Designing a nanobody against the twitching motility protein PilT

The target is archaeal PilT, possibly a single domain of it: MVMRKMKVVADTNFLLMPFQFKINLDAELRRLFGKYEVYVPSAVLEELENIGATDAKAALKLASRYRVVKCPECMEADECVLWVAKSIGGAVMTNDKVLREWARREGLAVVYMRGKSHLVCDGVQ

The starting nanobody, numbered sequentially along its chain: QVQLQESGGGLVQAGGSLRLSCAASGSDLSSFPATWYRQAPGKQREWVATMSITGRTSYASSVEGRFTLSRDNAKNTVYLQMNSLKPEDTAVYYCNLSNVFESYWGQGTQVTVSS

Folding the sequences together gives this model.
């Protein structure tokens, strides 16, 4: 069996973060997990498209490197992040305290920014 | 293994009400978005309503204001309260729980609305 990769699911604000705070997302995820796979729910991409600002366009380009998962019709981005993470047994990547609390309630690890400078993970391993 | 059992369908006059139930076994219903679909004879299956993992509800425009989702976690059951029923609501109603990989369906329950 191939070595297990850490699966992580990105929220909208988390994809904007590298361009707002100059964080190298891939370097931080490699530091935390070694091997990882990033999943982006389709509703998150739709939110980025609707924002339309320079950071959102950069975040869309970053997201194009990751795996997109189609959300059920009419599902909000935060709901779809939970749905994907529950489905694949992945960690939720979000800076939103409410979504972090829901993810932890569902038994999922969370990845978030600390001190505007680096990422931390809670509930892994 | 997740199993779903719909109930509560029947024959009702236009303007009447029915409450459909979808009882789940083999997994906690609250771990999935719960969706109702319906299919009239000769037509494609139509989305009706969804309750998300966090409990938010959404409805097709054709039923909004008339249909209401609710959930009883102790009974592991989701309900579709259907009010002000119209003949065009006549269909087999199906409950669905799904994740990215798997989709679970009940057998369906017939709703018939006479004029």

Nothing here has been tested at the bench; all structures and all effects on binding are a model's predictions.

1. Problem: Is a variant with P33L and A34L in CDR1 expected to keep, gain or lose binding to the target? Solution: It is likely to lose binding, so the starting design is the running best. The binder's P33 rests against target M75 and W83, while its A34 makes no lasting contact. With two leucines, the model cannot place the binder reliably. The extra bulk may be unwelcome, but either swap could be responsible.

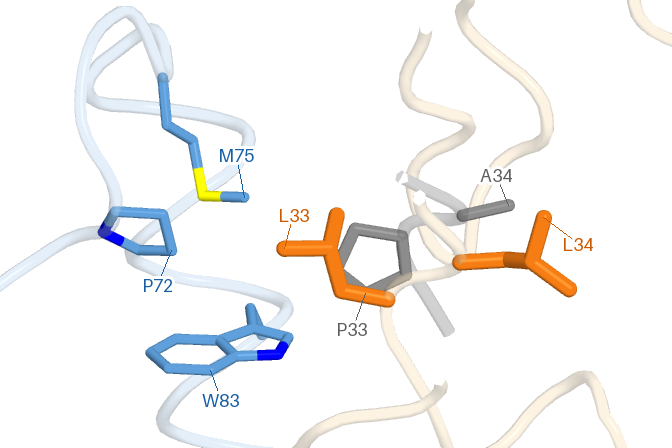
P33L and A34L near target P72, M75 and W83, with old side chains in gray, new ones in orange and target residues in blue. Only one of the repeated predictions is pictured each time, with dashes for its possible hydrogen bonds; only those that persist from model to model count as bonds in the text.

2. Problem: True or false: with P33A in CDR1 and I53Q in CDR2, the binder is predicted to bind less well than the running best. Solution: True, and both swaps are dropped. The binder's P33 and I53 both lean on target W83, with I53 also reaching E106. Alanine offers less surface and glutamine is polar, so the pair plausibly weakens the nonpolar cover over this tryptophan. The variant's binding mode is uncertain.

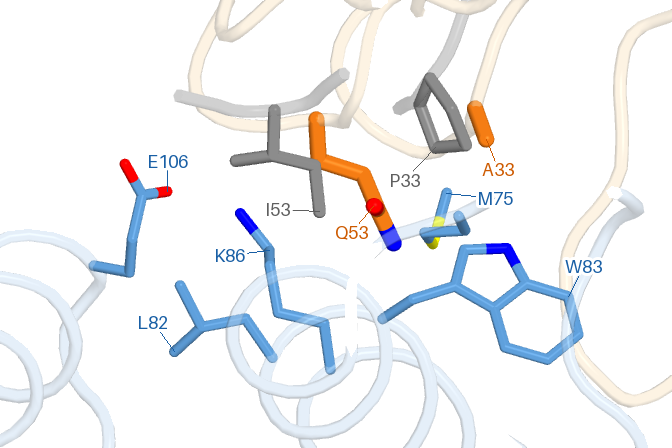
I53Q and P33A beside target M75, L82, W83, K86 and E106.

3. Problem: What consequence do N99T and F101P in CDR3 have for binding? Solution: Predicted binding becomes much weaker, and neither is kept. The binder's N99 touches target S87, and its F101 lies against I88 on the same helix. Proline removes the aromatic ring and restricts the backbone, which could disturb the loop, though threonine may share the blame. No dependable complex emerges.

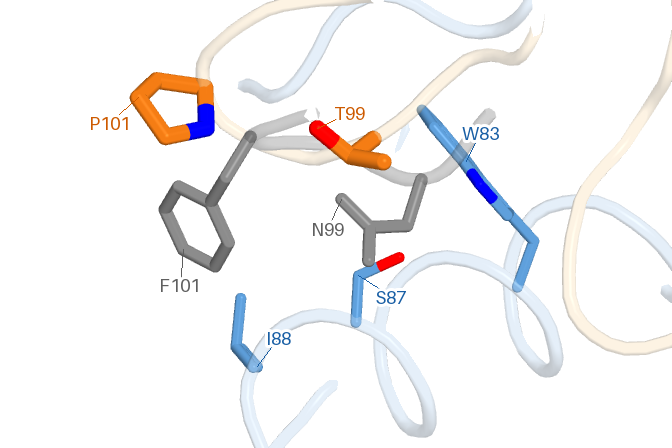
N99T and F101P with target W83, S87 and I88.

4. Problem: Relative to the running best, is the variant with P33L and N99D a tighter or a looser binder? Solution: Looser, by prediction, so it is set aside. Leucine again replaces the proline beside target M75 and W83, and aspartate puts a negative charge where the binder's N99 meets target S87. The model settles on no clear arrangement, and the two effects cannot be separated.

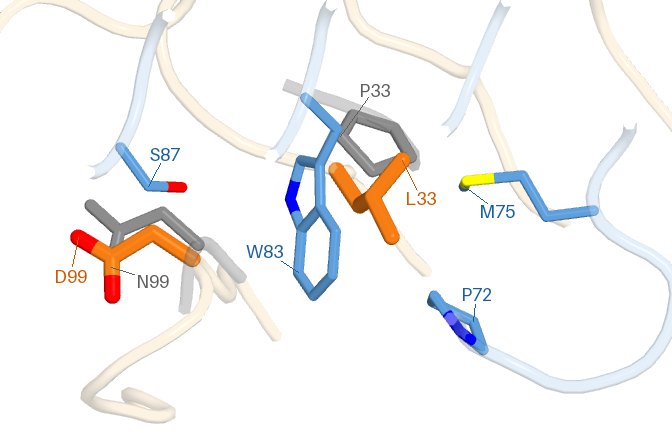
P33L and N99D among target P72, M75, W83 and S87.

5. Problem: Are S31D in CDR1 and T54W in CDR2 worth making? Solution: Probably not; binding is predicted to fall. The binder's S31 only grazes target K86, whereas its T54 hydrogen-bonds to target E79 and nestles against E79 and W102. Aspartate might suit a nearby lysine, but tryptophan removes the hydroxyl and needs far more room. That is a possible reason why the variant finds no convincing fit, and both swaps are discarded.

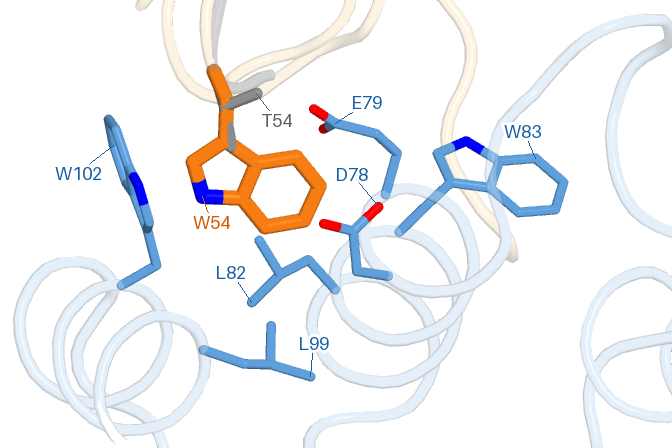
T54W, overlaid on the earlier design's pose, with target D78, E79, L82, W83, L99 and W102.

6. Problem: Should we expect P33L alone to keep, gain or lose binding? Solution: It is likely to lose a great deal, and proline stays. This variant isolates the swap, which is enough to leave the binder without a trustworthy placement. Proline's compact ring probably fits against target M75 and W83, or shapes CDR1, in a way leucine cannot. The contacts do not explain why the paired P33L variants suffer less.

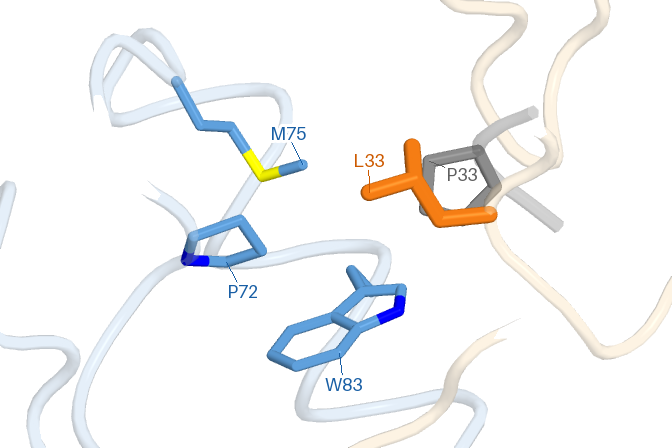
P33L next to target P72, M75 and W83.

7. Problem: True or false: with S58K in CDR2, the binder is expected to bind less well than the running best. Solution: False; it is predicted to bind better and becomes the running best. The binder's S58 hardly reaches target C74. Lysine hydrogen-bonds to the backbone of C74, lies along target E76 and forms a salt bridge with it. A long, positively charged side chain appears well suited to this acidic loop.

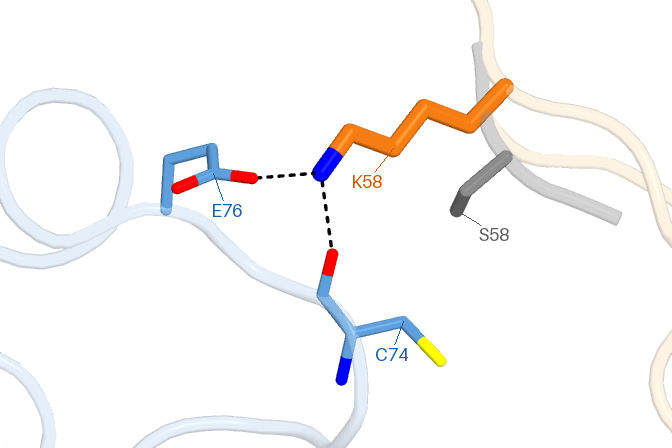
S58K alongside target C74 and E76.

8. Problem: What do L29V in CDR1 and S98E in CDR3 do to binding? Solution: Computed binding becomes far weaker, so the S58K design stands. The binder's L29 has no regular partner on the target, and its S98 makes a backbone hydrogen bond with target W83. A backbone bond need not depend on the side chain, so these contacts do not explain why the model can no longer position the binder.

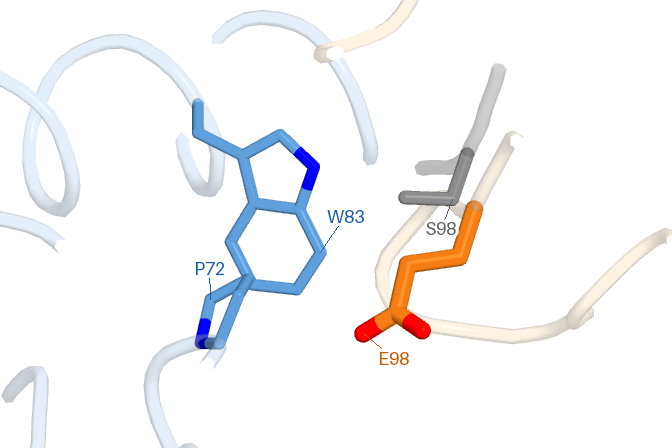
S98E near target P72 and W83.

9. Problem: Do I53V in CDR2 and E102N in CDR3 give a tighter or a looser binder than the running best? Solution: Much looser, the model predicts, and neither is carried forward. The binder's I53 contacts target W83 and E106, while its E102 has no sustained contact. Valine is one carbon shorter and may fall short of the tryptophan. This remains an inference, since the swaps come together and the resulting complex is poorly defined.

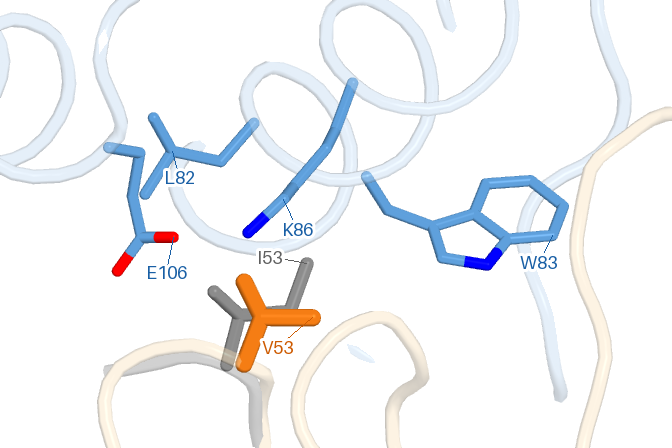
I53V with target L82, W83, K86 and E106.

10. Problem: Is T54S worth making on its own? Solution: Not in this design; predicted binding falls sharply, and the running best is unchanged. Serine retains a hydroxyl that could bond to target E79, as the binder's T54 does, but lacks threonine's methyl group. Less contact with target E79 and W102 might matter in these surroundings, but with no reliable structure the size of the loss is unexplained.

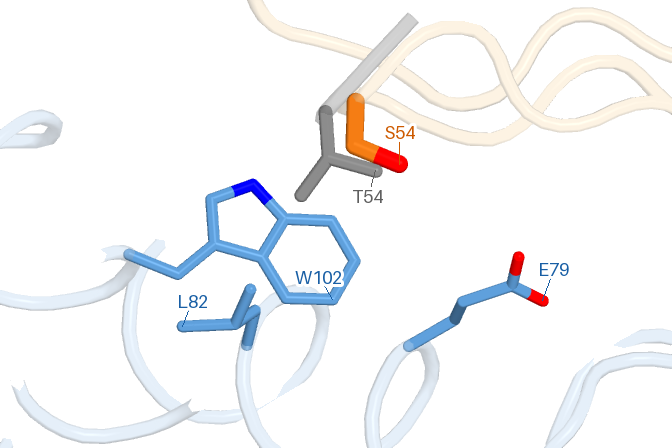
T54S beside target E79, L82 and W102.

11. Problem: Is the variant with F32Y in CDR1 and S52F in CDR2 expected to keep, gain or lose binding? Solution: It is likely to gain, and both swaps join S58K in the running best. Binder position 32 has no persistent target contact with either ring. At 52, phenylalanine gives up serine's hydrogen bond to target E79 but lies against both E79 and M75. Elsewhere, the binder's F101 picks up target S87, and its I53 loses W83. Covering the nonpolar methionine plausibly outweighs the lost bond, although F32Y may help indirectly.

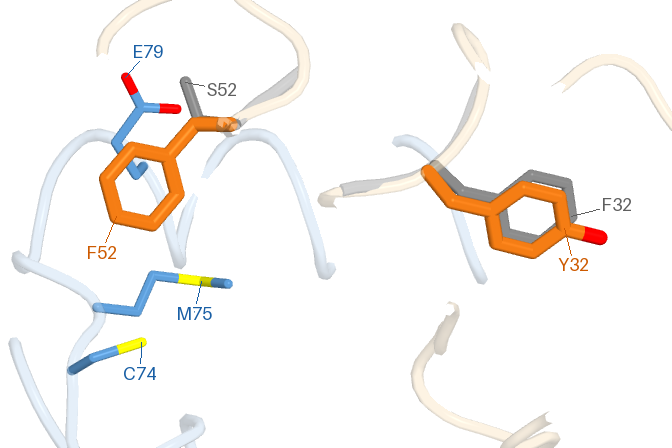
S52F and F32Y with target C74, M75 and E79.

12. Problem: True or false: R56W in CDR2 leaves the binder with lower predicted affinity than the running best. Solution: True, far lower, so arginine stays. The binder's R56 forms salt bridges with target D78 and E79. Tryptophan is bulky and uncharged and cannot replace them, and the model loses any firm placement of the binder. This single swap suggests that the acidic end of the helix needs a positive partner.

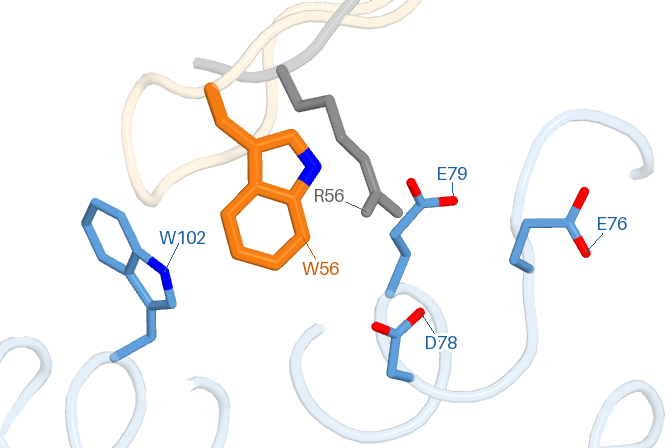
R56W among target E76, D78, E79 and W102.

13. Problem: What follows for binding from F52R in CDR2 and V100I in CDR3? Solution: It is predicted to become much weaker, and both are rejected. The binder's F52 covers target M75 and E79. Its V100 sits among target V69, W83, V84 and S87, with a backbone hydrogen bond to S87. Arginine could pair with E79 but may suit methionine poorly, and isoleucine may overfill the valine's niche. Either could explain the lack of a credible complex.

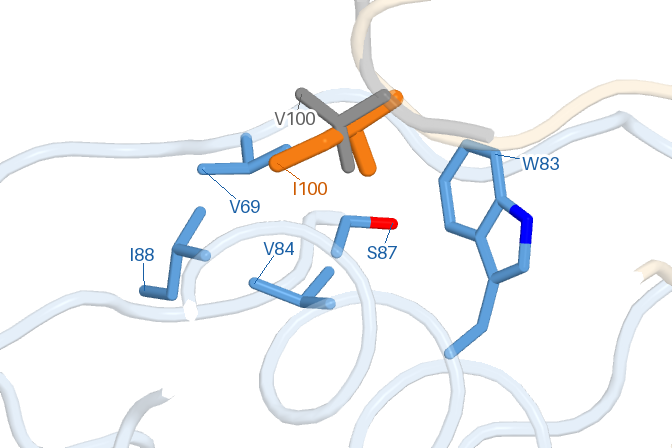
V100I, superimposed on the earlier design's pose, with target V69, W83, V84, S87 and I88.

14. Problem: Compared with the running best, is the variant with T54I and F101L tighter or looser? Solution: Far looser in the model, so it goes no further. The binder's I54 still touches target W102 but, having no hydroxyl, loses the hydrogen bond to E79, along with its other contact there. Its L101 merely brushes target S87, where phenylalanine meets both S87 and I88. Contact between the binder's N99 and S87 apparently cannot compensate, and both losses may contribute.

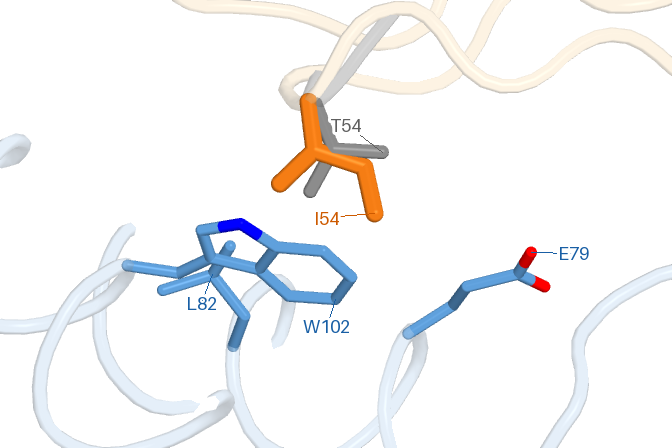
T54I near target E79, L82 and W102.

15. Problem: Are T54S and S98E worth making together? Solution: Probably, yes; a gain in binding is predicted, and both enter the running best. The binder's S54 keeps the hydrogen bond to target E79 and the contact with W102, lies less closely against E79, and adds a backbone hydrogen bond with R105. Its E98 preserves the backbone bond to target W83. The binder's I53 gains target L82 and W83, and its R56 gains W102, though its K58 loses the salt bridge to E76. CDR2 seems to settle more closely against the helices. Both swaps appear in losing variants above, so their value probably depends on each other or on F32Y and S52F.

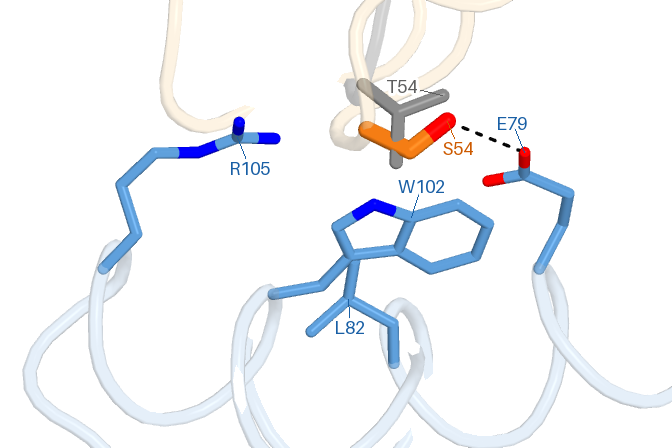
T54S with target E79, L82, W102 and R105.

16. Problem: Would you expect L29V with E102N to keep, gain or lose binding? Solution: It is likely to keep about the same binding, and the running best is retained. Neither binder position engages the target steadily, before or after. The binder's K58 regains its salt bridge to target E76 without a clear benefit. This tolerance casts some suspicion on I53V in variant 9, although the surrounding sequence differs.

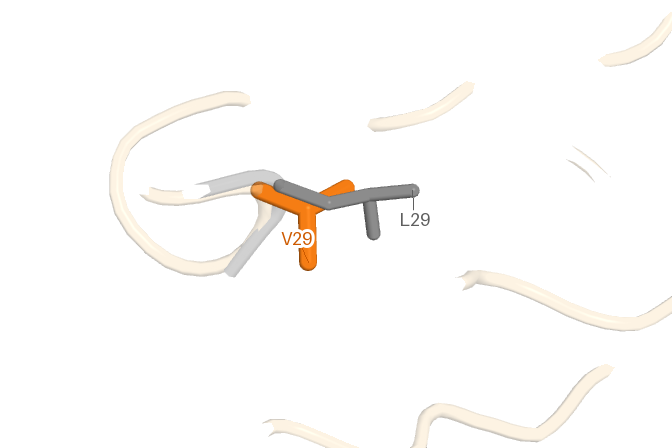
L29V, with no target residue near enough to be drawn.

17. Problem: True or false: with I53F and N99S, the binder is expected to fall behind the running best. Solution: True; predicted binding is far weaker, and neither swap is adopted. The binder's I53 now fits among target L82, W83, K86 and E106, where a rigid phenyl ring may be too large. Serine also shortens the side chain that meets target S87. The model offers no dependable structure to distinguish these causes.

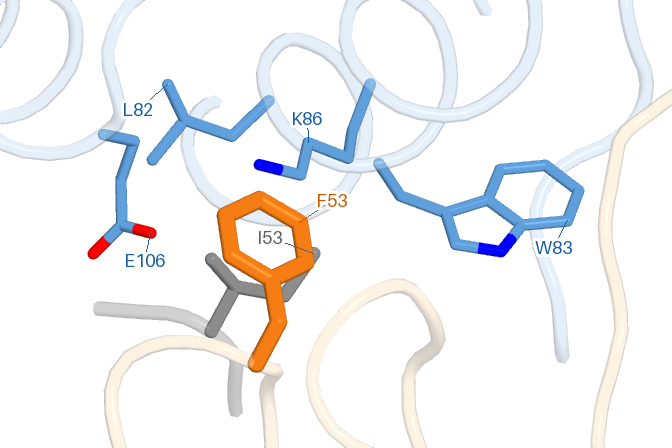
I53F amid target L82, W83, K86 and E106.

18. Problem: What effect do N99I and F101Y in CDR3 have on binding? Solution: It is predicted to weaken greatly, and the running best stays. Isoleucine puts a branched, nonpolar group where the binder's N99 meets the polar target S87. Tyrosine adds a hydroxyl to the ring lying against target S87 and I88. Either mismatch might be why the binder's position becomes uncertain.

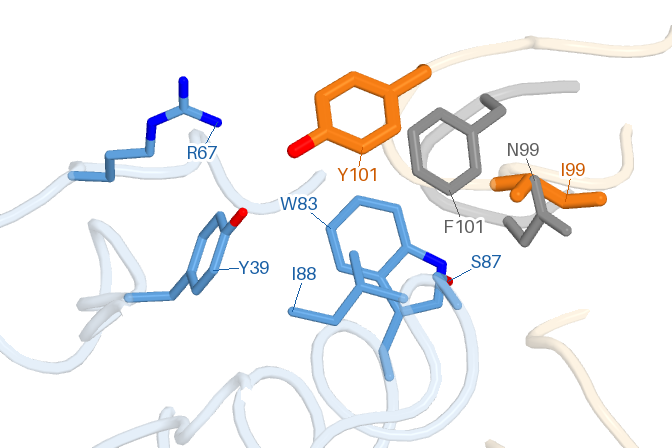
F101Y and N99I with target Y39, R67, W83, S87 and I88.

The best design overall is variant 15, carrying F32Y, S52F, T54S, S58K and S98E. Its interface is modelled with confidence, and it is predicted to bind far better than the starting design.

Its sequence: QVQLQESGGGLVQAGGSLRLSCAASGSDLSSYPATWYRQAPGKQREWVATMFISGRTKYASSVEGRFTLSRDNAKNTVYLQMNSLKPEDTAVYYCNLENVFESYWGQGTQVTVSS

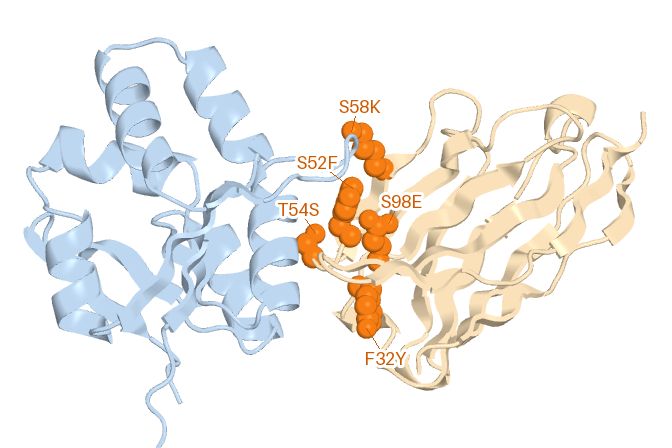
The whole final complex, with the target in pale blue, the binder in pale orange and side chains that differ from the start as orange spheres.

What does this target want from a binder? At its acidic patch, the predictions favor positive side chains: binder R56 for target D78 and E79, and binder K58 for the loop at C74, where the backbone hydrogen bond persists while the E76 salt bridge comes and goes. They also favor a small hydroxyl-bearing residue at binder position 54 to bond with E79, with serine or threonine preferred according to context.

Around target M75 and W83, the predictions favor closely fitted nonpolar side chains: proline at binder position 33, phenylalanine at 52, isoleucine at 53 and valine at 100. Binder N99 and F101 continue the interface along target S87 and I88, while position 98 contributes a backbone bond to W83.

They disfavor leucine at binder position 33 and tryptophan in place of R56. On the weaker evidence of paired swaps, they also argue against bulk without a hydroxyl at 54, arginine at 52, and replacing I53 or any residue from N99 to F101.